# Designing a minibinder for a sigma-24 subunit

The surface covered here belongs to an ECF subfamily RNA polymerase sigma-24 subunit from Rhodocyclales. It is mostly helical, with arginines set among leucines, valines and alanines.

Target sequence: MPALEDQQDRLMAAVPNLRRYARALIGNRSRADDLVRDTLEYACSRTATRPCPQDIRPCLLGIMHQRYFAGGGREVSGGSPVRTSEASPVDAALQALPDEQRAILLLIVLERMTCEEVASVIGWSVASVIGSLSLGRDKLRTQLDTAARASLP

The starting minibinder, 94 residues long: SKSKIKNMLADFLMKIVEKAMPIVKSKKDKKILKKAKKMLKKYKKDDDDDDGKKGKIKKKFIKRLKKLTDIFKKLLGFFDDDSDVVPIFIFLLQ

A model of the two together, with the target as the first chain:
């Protein structure tokens, strides 16, 4: 009983991080909220049979990563590439990245996970995570450079 | 390239200041926003003089940007969609 209540409190404390990550990943607020809800439902079901470790935030972000890709990624959750005039250039550049490069970059940069932590929670080698991050960084810089040219008079 | 990214971040933060100015009612908070506006304009101009040619961004600039973002976060609550991009900019500037 006390361990279950503590687990639920830890899950709820992580909601702001899950929401932040999902919104950056998907670029659609409604679909991001759906992913957050799906992640929490899955984690609650999993907690009943296998408790999360003490540092629950990396675990939940890993679950969200798995749920996102199990659900088809951008094709189901994000739809077409971002076309809104109100999106920041960074948001547009992020949405232009391949799904896995965007997801890994956000886990490391936005959620401050180490490459080792990301590798552990998504089941990749550390080298593959580092490679994906490097490619994502290069593509982001290219996309932002293109956006800067498009915004000039 | 890092010079362009710095300018994009400064422009992004400037848009936040301009959106916030009419909403903020406290004279103290308006003064803080006016200081932030002047600082952003100064950092945008200074980029082309010293550090842009090497592609390095001064640690002092990044430190001040982090402080500015913290002020906006506490004061204005503007960190739903708009604040998510600041860590990305800092990552690209390092």
């Amino acid at each position: 009983m006390p361990a279950l209540e503590d687990q639920q409190d830890r899950l709820m404390a992580a909601v702001p991080n899950l929401r932040r990550y999902a919104r950056a990943l998907i670029g659609n607020r409604s679909r991001a909220d759906d992913l957050v809800r799906d992640t929490l439902e899955y984690a609650c079901s999993r907690t009943a049979t296998r408790p999360c470790p003490q540092d629950i935030r990396p675990c939940l972000l890993g679950i969200m990563h798995q749920r996102y890709f199990a659900g088809g990624g951008r094709e189901v959750s994000g739809g077409s590439p971002v076309r809104t005039s109100e999106a920041s250039p960074v948001d547009a550049a992020l949405q232009a990245l391949p799904d896995e490069q965007r997801a890994i970059l956000l886990l490391i940069v936005l959620e401050r996970m180490t490459c080792e932590e990301v590798a552990s929670v998504i089941g990749w080698s550390v080298a593959s995570v580092i490679g994906s991050l490097s490619l994502g960084r290069d593509k982001l810089r290219t996309q932002l450079d293109t956006a800067a040219r498009a915004s000039l008079p | 390239s890092k010079s362009k990214i710095k300018n994009m971040l400064a422009d992004f933060l400037m848009k936040i200041v301009e959106k916030a100015m009419p909403i903020v009612k406290s004279k103290k908070d308006k003064k803080i926003l006016k200081k932030a506006k002047k600082m952003l304009k100064k950092y945008k101009k200074d980029d082309d003089d010293d550090d842009g040619k090497k592609g390095k961004i001064k640690k002092k600039f990044i430190k001040r940007l982090k402080k500015l973002t913290d002020i906006f976060k506490k004061l204005l609550g503007f960190f739903d969609d708009d604040s998510d991009v600041v860590p990305i900019f800092i990552f690209l500037l390092q």

The structures and binding outcomes here are all computed predictions, not measured results. Each variant is compared with the baseline, the best design so far. Changes are always in the binder, and target residues are identified as such.

## Helix 4 and its neighbors

What happens when F12N in helix 1 is paired with I88M in helix 4? Neither old residue has a known partner, because the model cannot place the starting design reliably. The variant is disfavored by the calculation. Its placement is just as uncertain, so contacts cannot explain why.

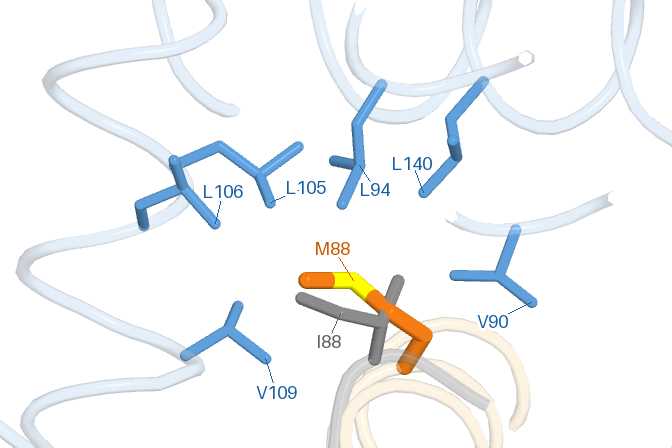
I88M near target V90, L94 and L140, with the old side chain gray, the new one orange and target residues blue. Only one of the repeated predictions is pictured each time, with dashes for its possible hydrogen bonds; the discussion ignores those that don't recur across predictions.

How does L92F fare? This helix 4 leucine also lacks a dependable position against the target. Predicted affinity is lower. The model still settles on no binding mode, leaving the cause open.

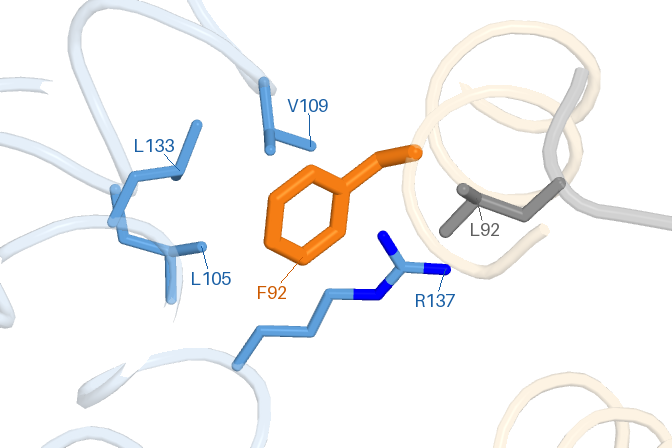
L92F near target L105, V109, L133 and R137, with the old binder laid onto the new pose.

What about T69L in helix 3 together with P87E in helix 4? Again, no contacts can be assigned to the old residues. The calculation favors the pair, which becomes the baseline. E87 forms a salt bridge with target R112 and rests against target L110, while L69 finds no lasting partner. Charge pairing and the removal of a helix-straining proline are plausible reasons, though neither change is tested alone.

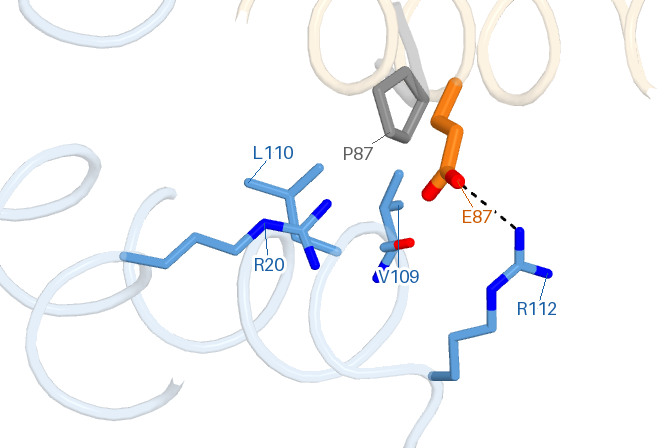
P87E with target R20, V109, L110 and R112.

Does D84V help or hurt? The helix 4 aspartate makes a salt bridge with target R20 and lies against target L110. Predicted affinity is higher, and V84 is carried forward. The valine nestles against target R20, A24 and L110, although binder K73 now sits near the like-charged R20. Nonpolar packing seems worth more here than the salt bridge, since arginine's long stem offers a greasy surface too.

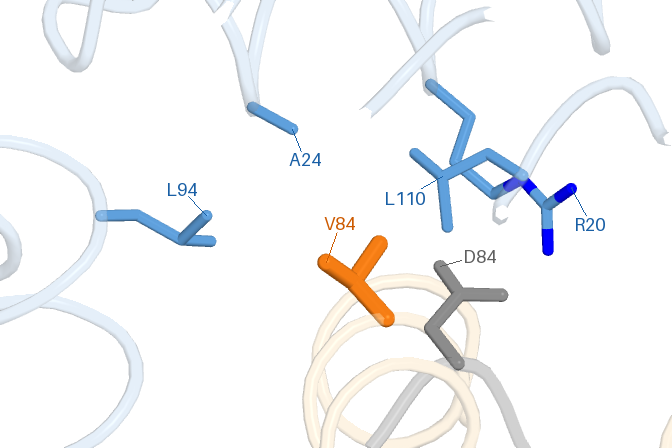
D84V with target R20, A24, L94 and L110.

## Helix 1 and the target's C-terminal region

What does F12I do? The phenylalanine only grazes target S88. By the model, this variant is less likely to bind. The isoleucine holds no consistent contact, but losing so faint a touch is a weak explanation.

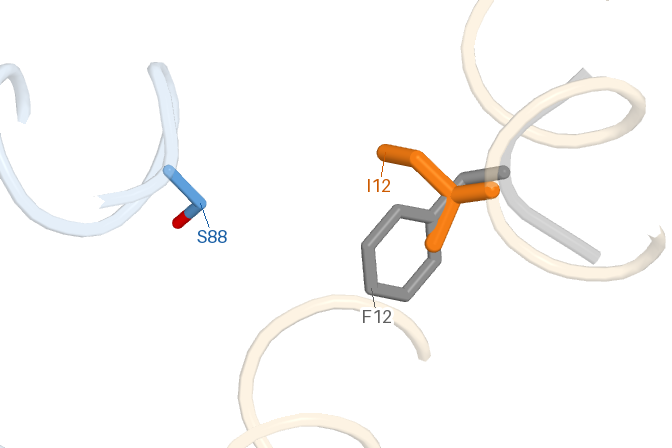
F12I beside target S88.

Does K6R matter? This helix 1 lysine has no regular partner on the target. Predicted affinity is essentially unchanged, so K6 stays. The arginine keeps the charge and likewise makes no lasting contact, although binder I5 comes away from target R141.

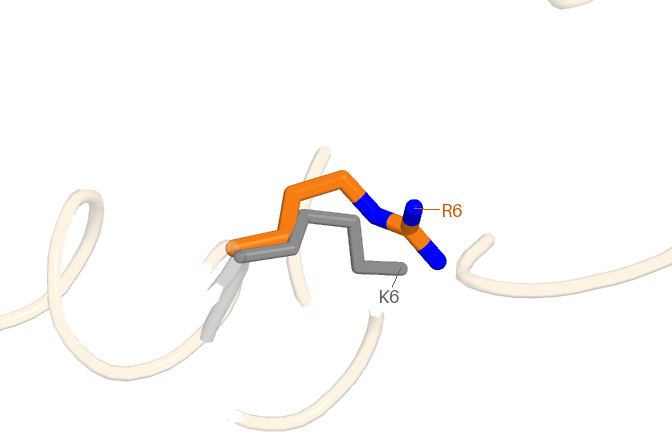
K6R, with no target residue close enough to draw.

What if K4R accompanies F12I? K4 lies near target R149, another positive charge, and F12 brushes target S88. This combination is favored by the calculation and becomes the baseline. R4 forms a salt bridge with target D145 and lies along R149 despite their like charges, while I12 meets target P89. Binder I5 gains target L144 and D145, and M8 gains target A147, though binder I88 and F89 lose some packing. Since F12I alone is disfavored, the gain probably depends on R4 anchoring the helix, perhaps with help from I12.

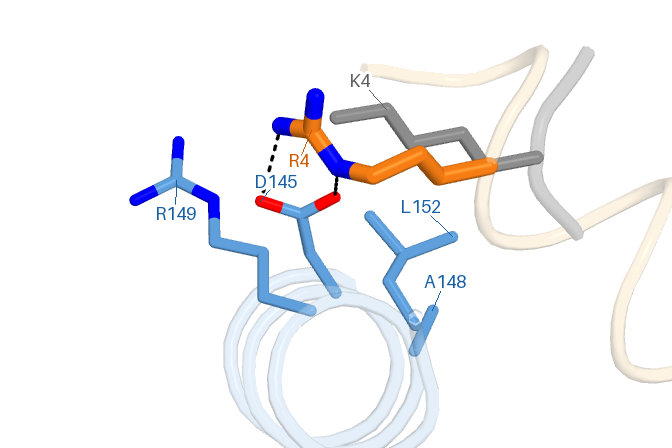
K4R with target D145, A148, R149 and L152.

How does the interface respond to M8A? The methionine fits among target P89, L144, A147 and A148. Predicted affinity is lower. Alanine only just reaches A148, which suggests that this patch needs a longer nonpolar side chain.

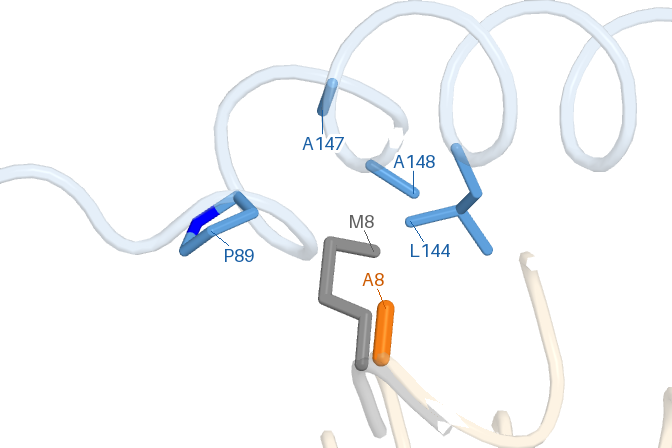
M8A with target P89, L144, A147 and A148.

## Around target R20 and R112

What follows from I12F with E87D? I12 touches target P89, while E87 bridges to target R20 and R112 and lies against target L110. The calculation disfavors the variant. D87 keeps those contacts, but F12 loses P89, and binder I5 and M8 lose part of their packing. A looser helix 1 may be responsible, though a cost from the shorter acid cannot be excluded.

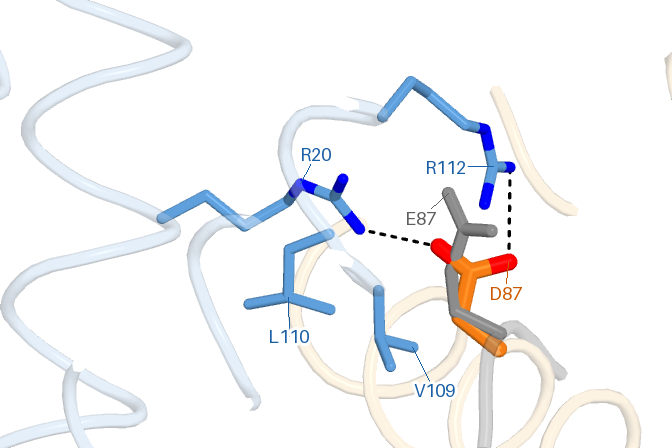
E87D with target R20, V109, L110 and R112.

How do L69H and E87I do together? L69 skims target R112, and E87 pairs with target R20 and R112. The variant is far less likely to bind, by the model. H69 has no stable contact, and I87 touches target V109 but cannot form salt bridges. Binder D80 and S83 also lose target R20, and D81 loses target R29. The unraveling of this polar network is a likely cause, though the two changes are not separated.

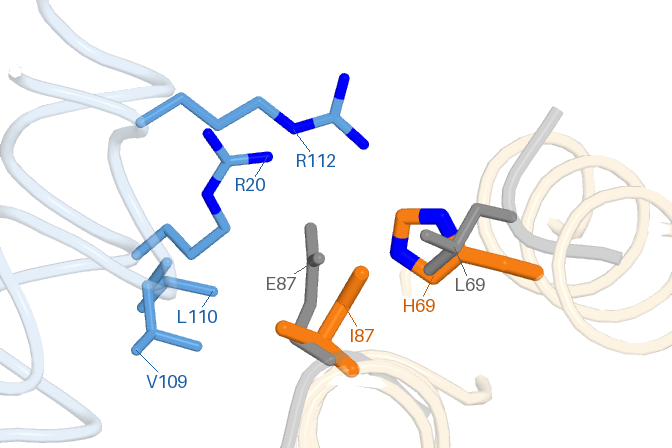
E87I and L69H with target R20, V109, L110 and R112.

And I12F with E87K? The isoleucine being replaced sits on target P89, and the glutamate between target R20 and R112. Predicted affinity is lower. K87 still lies against target L110 but brings a positive charge close to R20, and F12 again loses P89. Repulsion and poorer helix 1 packing may both contribute.

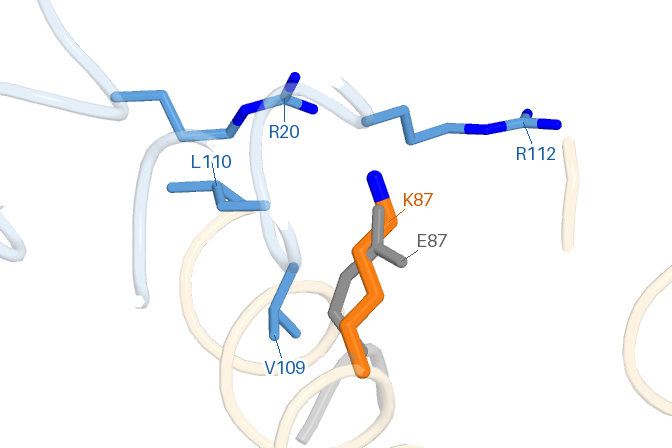
E87K with target R20, V109, L110 and R112.

## Along helices 4 and 1

What is the effect of L93M? This leucine, near the end of helix 4, makes no sustained contact with the target. The calculation has no real preference, and L93 remains. Methionine makes no such contact either, consistent with a position outside the interface.

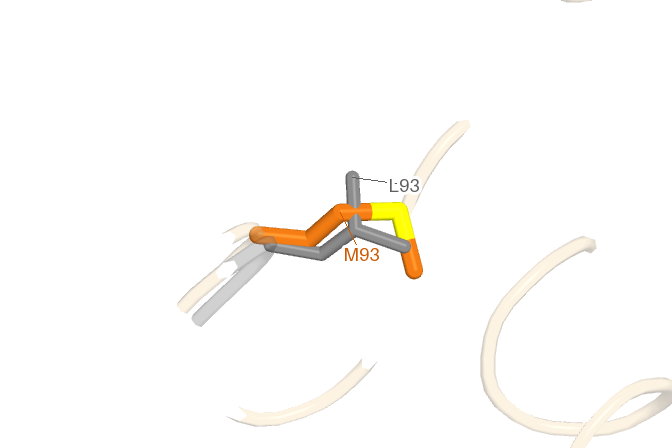
L93M, with no target residue near enough to show.

What happens when D81L joins E87K? D81 forms a salt bridge with target R29, and E87 with target R20 and R112. The pair is strongly disfavored by the calculation. L81 finds no partner, K87 faces the like charges of R20 and R112, and helix 1 loses packing. Stripping away both acids opposite an arginine-rich surface probably accounts for the drop.

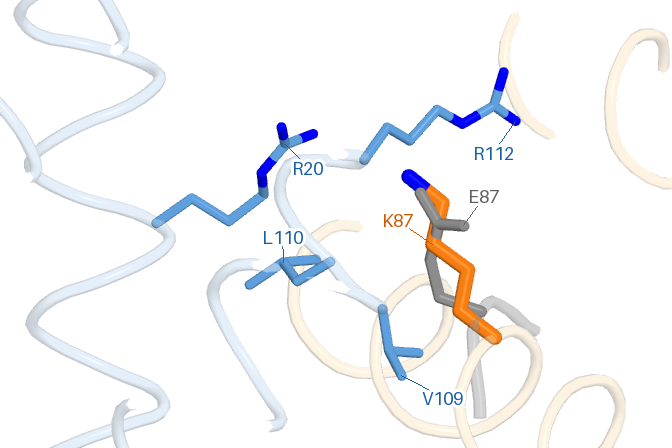
E87K with target R20, V109, L110 and R112.

How does I5L combined with S83W fare? I5 sits against target R141, L144 and D145, and S83 in helix 4 hydrogen-bonds to target R20. Predicted affinity is much lower. L5 keeps R141 and L144 but loses D145. W83 presses on R20 and target L110 without the hydrogen bond, and binder E87 loses its bridge to R20. The bulky ring may disturb the arginine's partners, but I5L could share the cost.

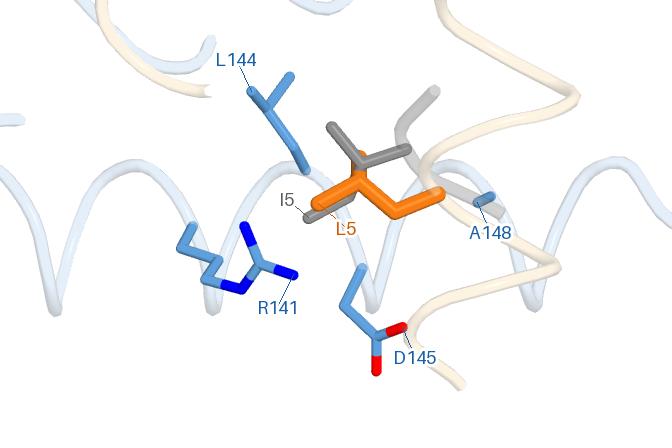
I5L with target R141, L144, D145 and A148.

What does D81I do by itself? The aspartate's partner is target R29. By the model, binding becomes much less likely. I81 makes no enduring contact, and binder I5 and M8 lose packing while V84 and I88 gain some. Together with the D81L variant, this suggests that the salt bridge helps position the whole binder, a job nonpolar side chains cannot do.

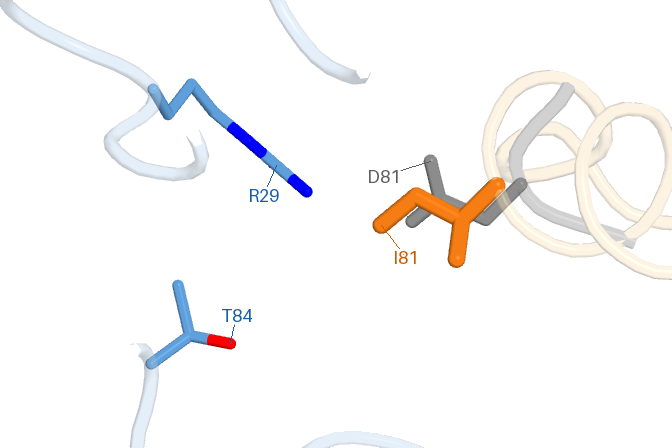
D81I with target R29 and T84.

What comes of L9I? This helix 1 leucine lightly touches target V90. The calculation strongly disfavors the change. I9 loses that touch and binder I5 loses target R141, while V84 and L92 gain packing. These shifts hardly explain so large an effect; isoleucine's branching near the backbone may fit poorly within the binder itself.

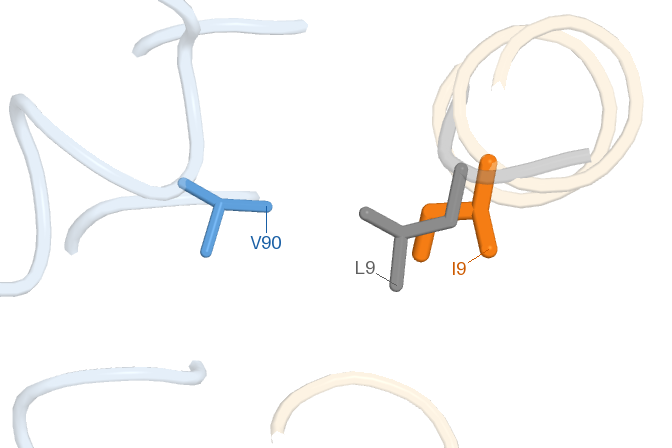
L9I beside target V90.

Does K19R make a difference? This helix 1 lysine has no steady partner on the target. Predicted affinity is higher, and the change is kept. The new arginine has no steady partner either. Elsewhere, binder L76 now meets target P16, D80 gains a salt bridge with target R23, and K73 moves near the like-charged target R20. The benefit appears indirect, and the contacts do not show how it arises.

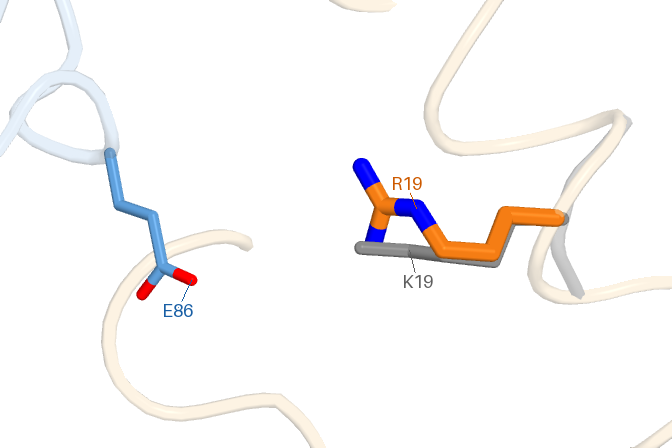
K19R with target E86.

## What this target wants

The best design carries K4R, F12I, K19R, T69L, D84V and P87E. The calculation favors it far above the start and models its interface with confidence.

Final sequence: SKSRIKNMLADILMKIVERAMPIVKSKKDKKILKKAKKMLKKYKKDDDDDDGKKGKIKKKFIKRLKKLLDIFKKLLGFFDDDSVVVEIFIFLLQ

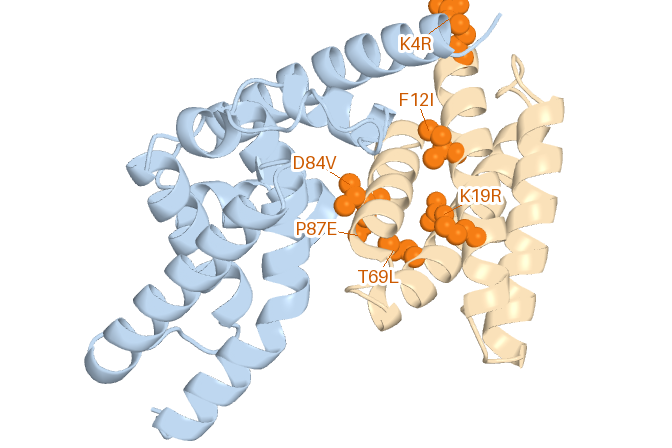
The final complex, with the target pale blue, the binder pale orange and side chains that differ from the start shown as orange spheres.

The predictions favor acids facing the target's arginines: binder D81 for target R29, and E87 for target R20 and R112. Beside them, the small polar S83 hydrogen-bonds to R20, while position 84 does better with valine than with an acid, packing against R20 and target L110.

On helix 1, the predictions favor arginine at position 4, opposite target D145, in combination with isoleucine at 12. They also favor a long nonpolar side chain at 8, reaching target P89 and L144, and the retention of I5 and L9.

Other modelled contacts are less well tested. Binder D80 pairs with target R19 and R23, and the nonpolar V85, I88 and F91 together cover target V90, L105, V109, L133 and L140. Binder L92 adds backbone hydrogen bonds to target R137 and R141. Positions 6 and 93 tolerate the conservative changes tried.

The predictions argue against nonpolar residues at 81, alanine at 8 and isoleucine at 9. Lysine or isoleucine at 87 and tryptophan at 83 also look best avoided, although each is tested only alongside another change.